Client: A phenylalanine on one strand of this bacterial cupin type-2 domain-containing protein catches my eye. What would a binder need to sit on the surface around it?

The target sequence is: MKVITLKDHQQFSSDKMKKNNLFQTERFFCDVYCLEPGQEQKGHVHGHQDKVYIVLEGQGMFQVGAGRQVLEAGQGTLAPAGEEHGVKNHTSKRLSLLVFVSPNPS

The starting minibinder, 82 residues long, is: GDEDDEEVELTPEEEEYYKKGGKGLPPFKFSAKKGGVEVLKDFIIAFKKMKLFYKDDPETVEALDQIIAMLKERRAELRAAQ

Computed backbone of the complex, before any changes:
Amino acid sequence: MKVITLKDHQQFSSDKMKKNNLFQTERFFCDVYCLEPGQEQKGHVHGHQDKVYIVLEGQGMFQVGAGRQVLEAGQGTLAPAGEEHGVKNHTSKRLSLLVFVSPNPS
Amino acid sequence: GDEDDEEVELTPEEEEYYKKGGKGLPPFKFSAKKGGVEVLKDFIIAFKKMKLFYKDDPETVEALDQIIAMLKERRAELRAAQ
Repeated sequence: MKVITLKDHQQFSSDKMKKNNLFQTERFFCDVYCLEPGQEQKGHVHGHQDKVYIVLEGQGMFQVGAGRQVLEAGQGTLAPAGEEHGVKNHTSKRLSLLVFVSPNPS
Repeated sequence: GDEDDEEVELTPEEEEYYKKGGKGLPPFKFSAKKGGVEVLKDFIIAFKKMKLFYKDDPETVEALDQIIAMLKERRAELRAAQ
């Protein structure tokens, strides 16, 4: 049984956003993304993986396909396989996200 | 009764997703226009459905249970702040 304490995995970096792995199985992985103000994951596409973003703390500007929206703590969105997606911390406060990606490449 | 303890079932559409080689969350509609509490419930339900598909994989089920528990805790925090 792997037990994590979420607070212990919310590490930030001044250089770029940080991906902190929480869970890894053959089926999926789940990370916390930690973004200082101004940091981002630029728009990109993955052909066979769905990505779920859930805002844990703070706010971020999310892009999925042609859609763009600010999401706040407790909100989230799905970036389906084949859709361009990205996120930016456009605020002056730290942003942390739960990120779920499935399936794992095989 | 706690609504979060309700059992979930796969719909025929969700079963088809897995039959076609789907391995993650089945496709369902998310809406960024929903309030944060409703969105968290949608994710909790989706992760519970994934648990049904992987019921014979204890490592995956355990990881999903912890994700669900974290989402339930965050939802409770948001409800208390309203």

Consultant: That residue is target F23. Every structure and outcome here is a prediction, and no binding has been measured. The starting design, our current lead, has no reliable placement on the target.

Client: What does M50Q do, in the binder's second helix?

Consultant: It ranks worse. A greasy side chain becomes a polar amide, but neither design docks convincingly, so contacts can't explain the drop.

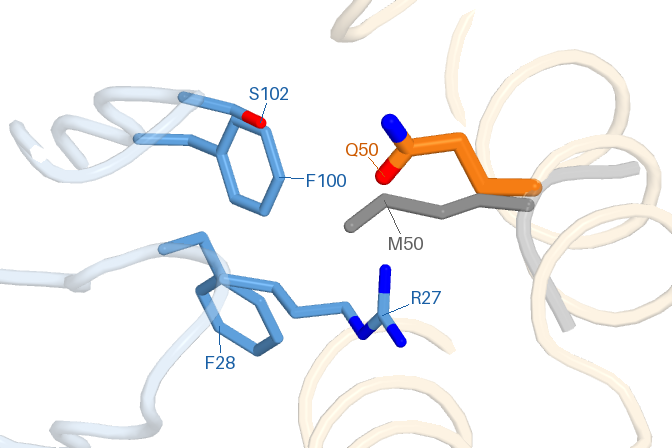
M50Q is shown near target F28 and F100, with the old side chain gray, the new one orange and target residues blue. Only one of the repeated predictions is pictured each time, with dashes for its possible hydrogen bonds; the text goes by what most predictions agree on, which may be fewer bonds.

Client: And I67Y, in the third helix?

Consultant: Worse too. Tyrosine is bulkier and adds a hydroxyl, though with the placement uncertain I can't say whether either matters.

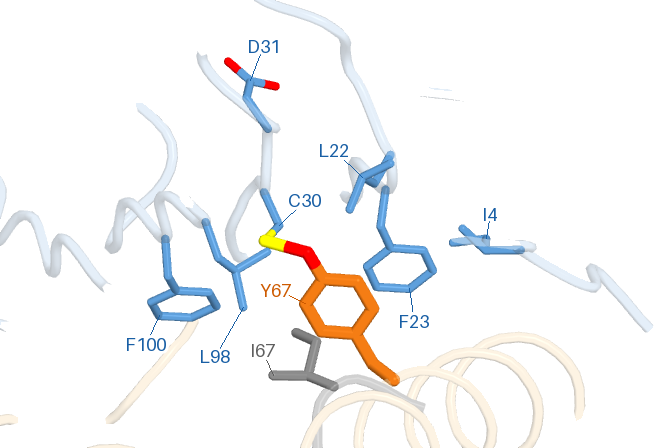
I67Y is shown with target F23, C30 and F100.

Client: What about D57G in a loop, with Q66S in the third helix?

Consultant: The pair ranks below the start. Both residues shrink and a negative charge goes, with no dependable interface to interpret.

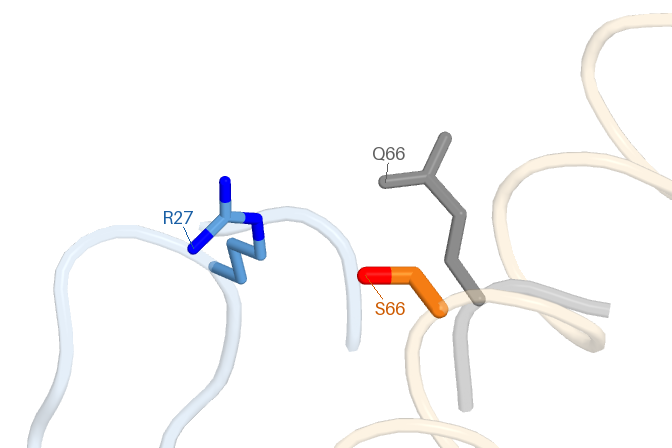
Q66S is shown near target R27, with the old binder laid onto the new pose.

Client: Suppose the binder's loop swap F28R accompanies M50Q?

Consultant: That variant ranks worse and remains unplaced. M50Q loses ground alone, so the arginine's part is unclear.

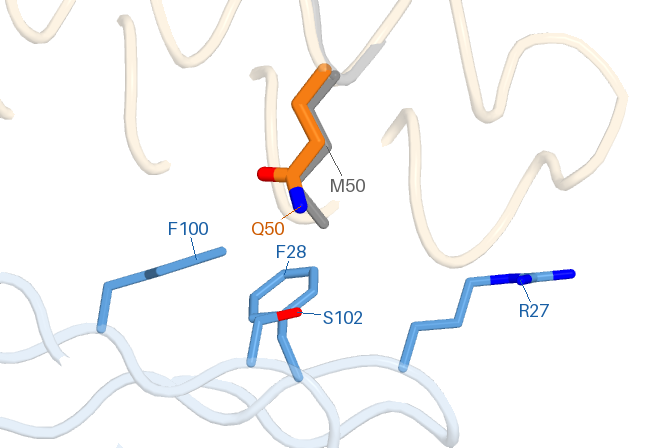
M50Q is shown with target R27, F28, F100 and S102.

Client: How do T60F and A63S fare, early in the third helix?

Consultant: They rank worse. Adding a ring at one position and a hydroxyl at the other leaves the docking unresolved.

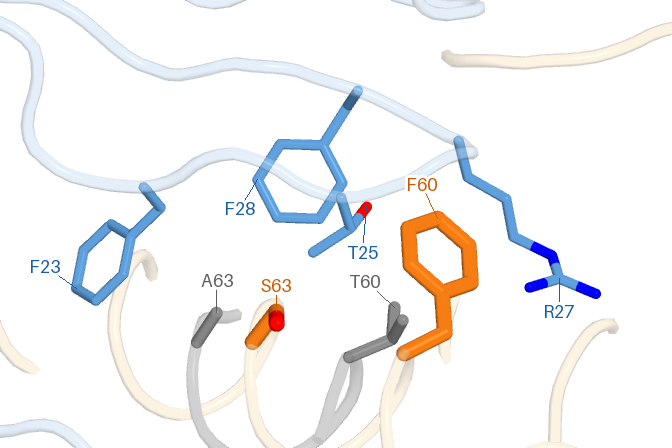
T60F and A63S are shown with target F23, T25, R27 and F28.

Client: And A32T, in a loop?

Consultant: The ranking is about level, again without trustworthy contacts. The start remains the current lead.

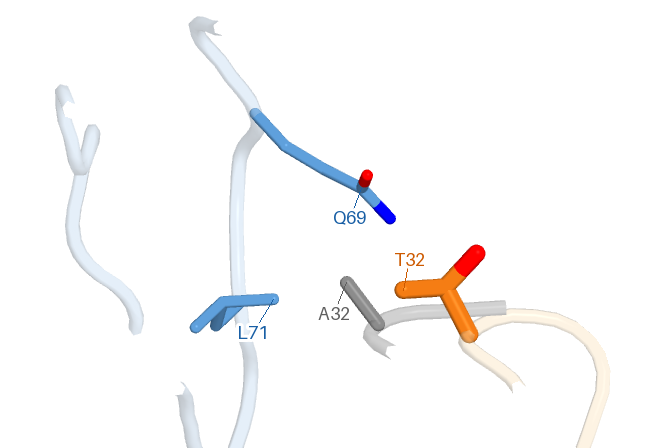
A32T is shown near target Q69 and L71.

Client: What happens with V61A and A63P in the third helix?

Consultant: This variant ranks far better and becomes the current lead. The binder now has a definite placement, with P63 nestled against target F23, T25 and F28, while A61 makes no lasting contact. Proline is often tolerated near the start of a helix, and its ring sits well against aromatic faces. That makes it a plausible contributor, but the swaps come together, and A61 could matter through the binder's own fold.

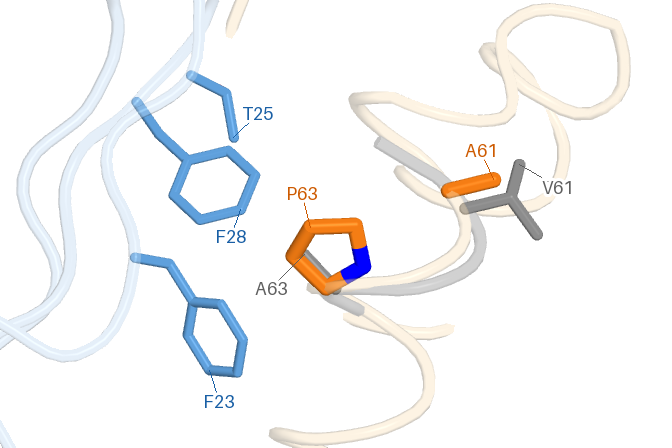
A63P and V61A are shown with target F23, T25 and F28.

Client: From there, what about Q66D, a turn further along?

Consultant: It ranks far worse. Binder Q66 hydrogen-bonds to the backbone of target K2 and I4 and rests against F23. Aspartate keeps the F23 contact but loses those bonds, probably because it is shorter and lacks the amide's ability to both donate and accept them.

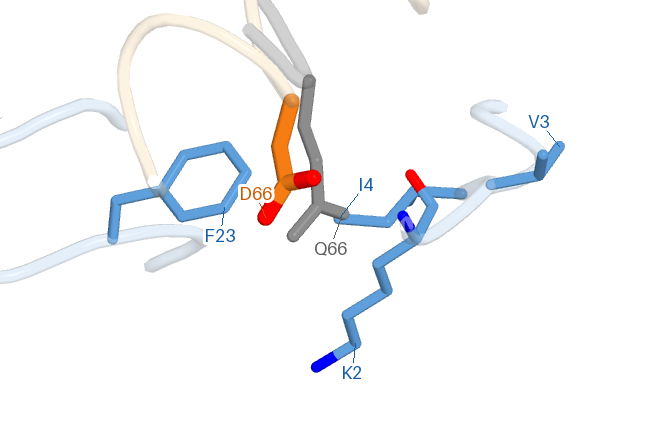
Q66D is shown with target K2, V3, I4 and F23.

Client: And F30Y in the loop, with R74Q in the third helix?

Consultant: Together they rank better, and both join the current lead. Binder Y30 keeps the ring's contacts with target T77 and L78, adding hydrogen bonds to T77 and the L78 backbone. Binder Q74 gives up arginine's salt bridge with target E57, but retains the bond to the L56 backbone and now lies against that residue. Binder K23 also leaves target P103. The added hydroxyl looks useful, although neither swap is isolated.

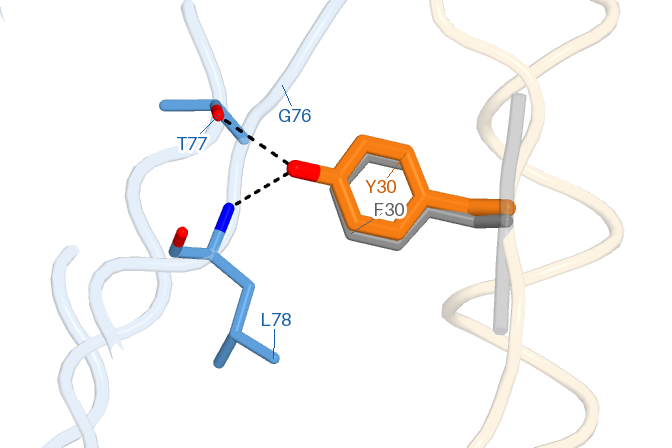
F30Y is shown with target G76, T77 and L78.

Client: What of the loop swap K23R alongside I67Q?

Consultant: The ranking is far worse, and the binder loses its reliable placement. In the current lead, I67 sits among target F23, F28, C30 and F100, a hydrophobic cluster where burying an amide is likely costly. Binder K23 lies near the similarly charged target R27, and arginine keeps that charge. I suspect I67Q, but can't separate the two.

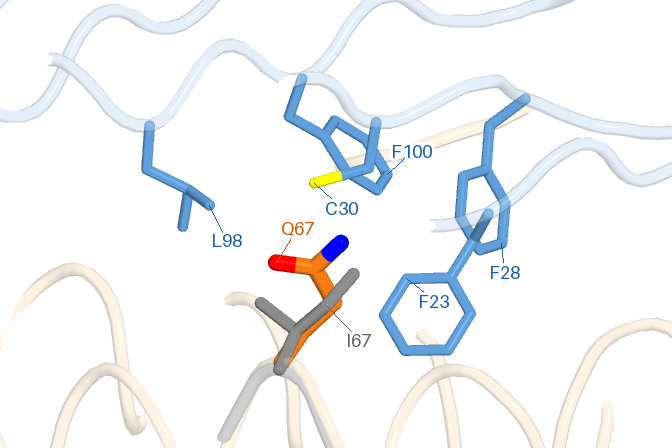
I67Q is shown among target F23, F28, C30 and F100, with the variant laid onto the earlier design's pose.

Client: How about V39T in the second helix and M70L in the third?

Consultant: They rank about the same, so neither is kept. Threonine meets target Q75 as valine does. Binder M70 touches target I4, L22 and F23, whereas leucine touches I4 and L6, perhaps an even trade of hydrophobic contacts. Binder K23 also regains target P103.

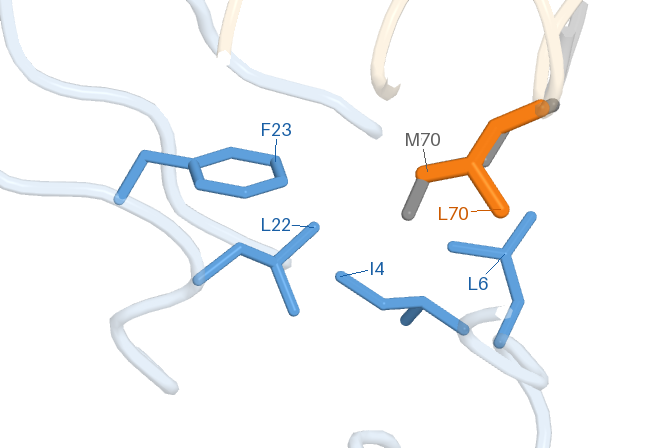
M70L is shown with target I4, L6, L22 and F23.

Client: What does Q66W do?

Consultant: It ranks worse. Tryptophan spreads over target I4, L22 and F23 but forfeits glutamine's backbone hydrogen bonds, while binder M70 shifts from target F23 to L98. Aspartate loses the same bonds, which suggests they matter. The extra hydrophobic contact may be why tryptophan suffers less.

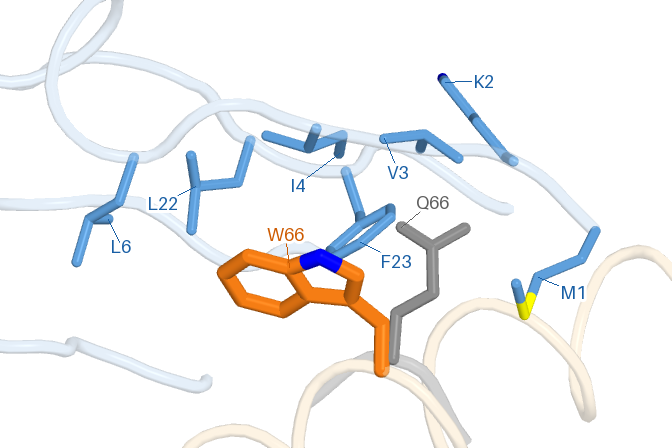
Q66W is shown with target K2, I4, L22 and F23.

Client: And V39A with I67V?

Consultant: The ranking hardly moves, and the current lead stands. Alanine only grazes target G74 and Q75, and V67 retains just F23 from isoleucine's cluster. Binder Y30 shifts its packing from target L78 to G76, and binder F43 loses target T77. In this pairing, position 67 seems to tolerate a smaller side chain that stays hydrophobic.

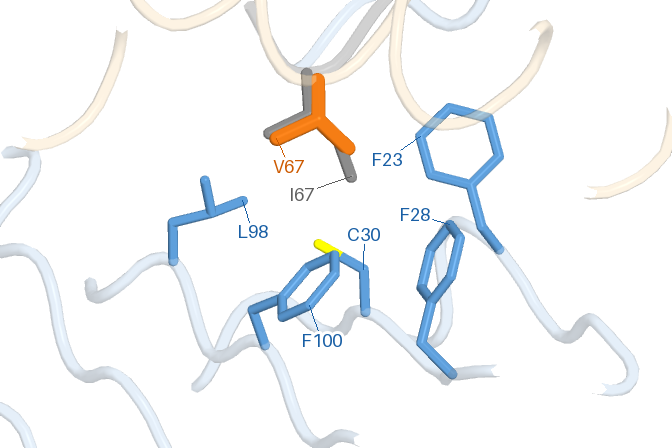
I67V is shown with target F23, F28, C30 and F100.

Client: What if A61V and P63A restore the original residues there?

Consultant: That ranks far worse. Binder A63 still touches target F23 and F28 but misses T25, and position 61 stays off the target. Binder M70 also loses target I4. New contacts, including a salt bridge from binder D57 to target R27, evidently don't compensate. This supports keeping A61 and P63 together, without telling their roles apart.

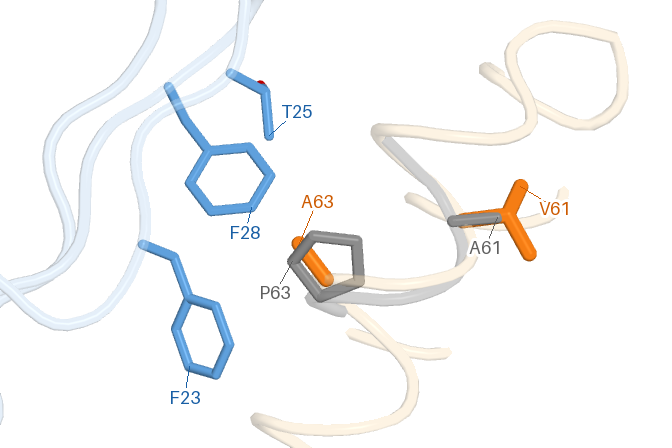
P63A and A61V are shown with target F23, T25 and F28.

Client: How does V39Q fare alone?

Consultant: It ranks better and becomes the current lead. Glutamine preserves the contact with target Q75 and adds a hydrogen bond to the G76 backbone. Reach probably matters, since the shorter threonine makes no such bond. The gain comes even though binder Y30 lets go of target L78, and binder F43 of target T77.

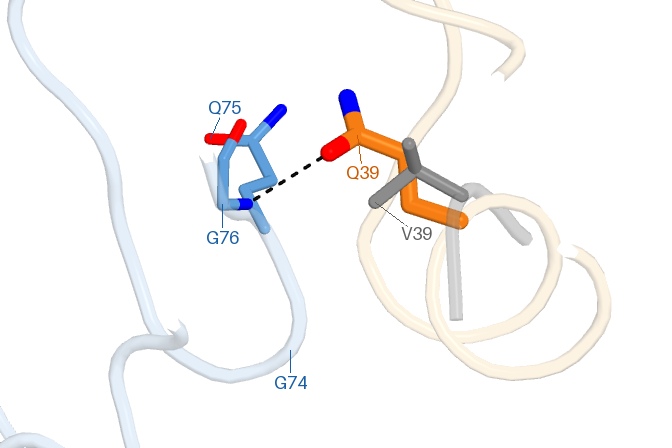
V39Q is shown with target G74, Q75 and G76.

Client: What about A32K in the loop and E77A in the third helix?

Consultant: The variant ranks about level and isn't kept. Neither binder position engages the target consistently, before or after, which probably explains why the charge changes matter little.

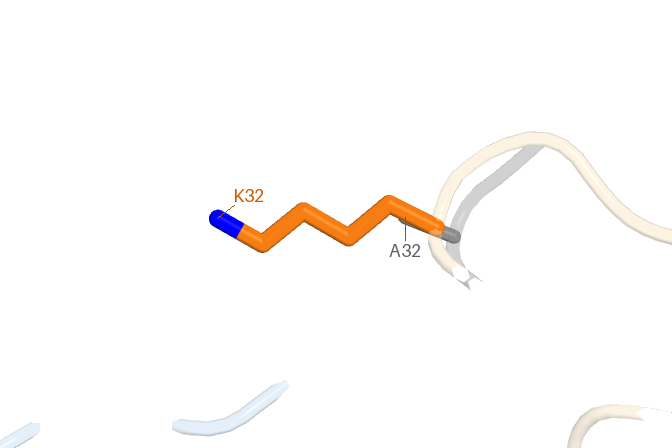
A32K is shown with no target residue close enough to draw.

Client: And E15K with K20Q, in the first helix?

Consultant: The ranking is essentially unchanged, so the current lead stays. Both positions lie away from the target, and binder Q66 loses a contact with target V3 at no apparent cost.

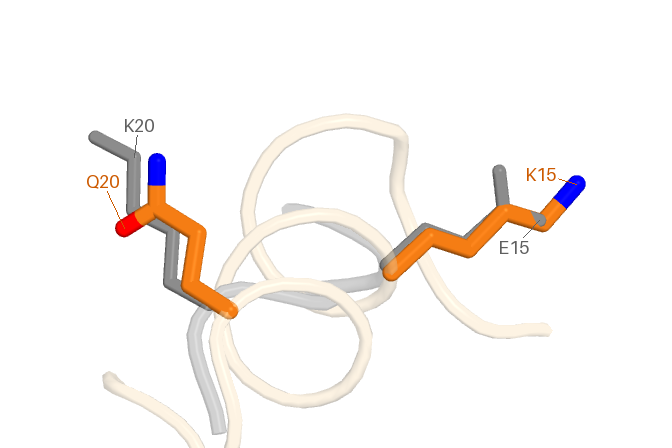
E15K and K20Q are shown with no target residue near enough to draw.

Client: What comes of G36D in the second helix plus L64F in the third?

Consultant: They rank far worse. Binder position 36 only brushes the target around G74 and Q75 either way, and F64 meets target F28 and F100 as leucine does. Elsewhere, hydrogen bonds disappear between binder Y30 and target T77, and between the binder's K34 backbone and target Q75. The larger ring may nudge the binder out of position, though the aspartate could contribute.

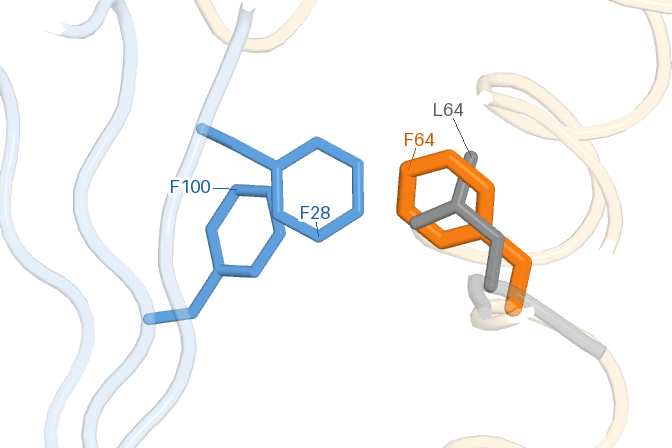
L64F is shown with target F28 and F100.

Client: And L64F with F43Q, in the second helix?

Consultant: This also ranks far worse. Binder F43 covers target V52, I54 and G76, whereas glutamine reaches only I54. F64 keeps the same target neighbours, but binder Y30 again loses its bond to target T77, and binder P63 loses target T25. L64F is common to both variants, making it suspect, yet removing the ring at 43 could be costly in itself.

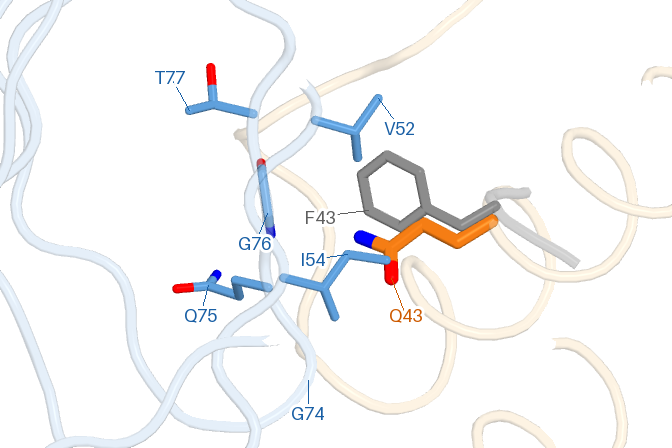
F43Q is shown with target V52, I54 and G76.

Client: Which design ranks best overall?

Consultant: The one carrying F30Y, V39Q, V61A, A63P and R74Q. It ranks far better than the start, with a confidently predicted interface.

Its sequence is: GDEDDEEVELTPEEEEYYKKGGKGLPPFKYSAKKGGVEQLKDFIIAFKKMKLFYKDDPETAEPLDQIIAMLKEQRAELRAAQ

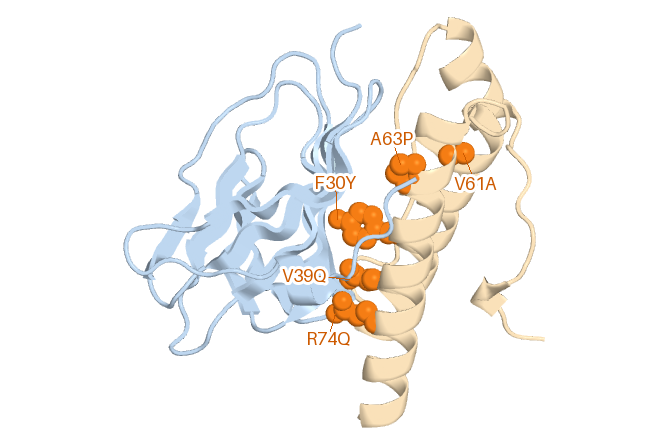
The whole final complex is shown with the target pale blue, the binder pale orange and side chains that differ from the start as orange spheres.

Client: So what does this target want from a binder?

Consultant: The predictions favor compact hydrophobic side chains over target F23, F28 and F100, supplied by binder P63, L64 and I67, with A61 accompanying the proline. Binder F47 and M50 also meet target F100, M70 covers target I4 and L22, and the aromatic F43 covers target V52 and I54.

Around that core, they favor neutral hydrogen-bonding groups. Binder Q66 reaches the target backbone at K2 and I4, Q39 at G76, and Q74 at V55 and L56, while binder Y30 bonds to target T77.

They disfavor aspartate or tryptophan at binder position 66. With less certainty, because the swaps come in pairs, they also argue against glutamine at 43 or 67, phenylalanine at 64, and undoing A61 and P63.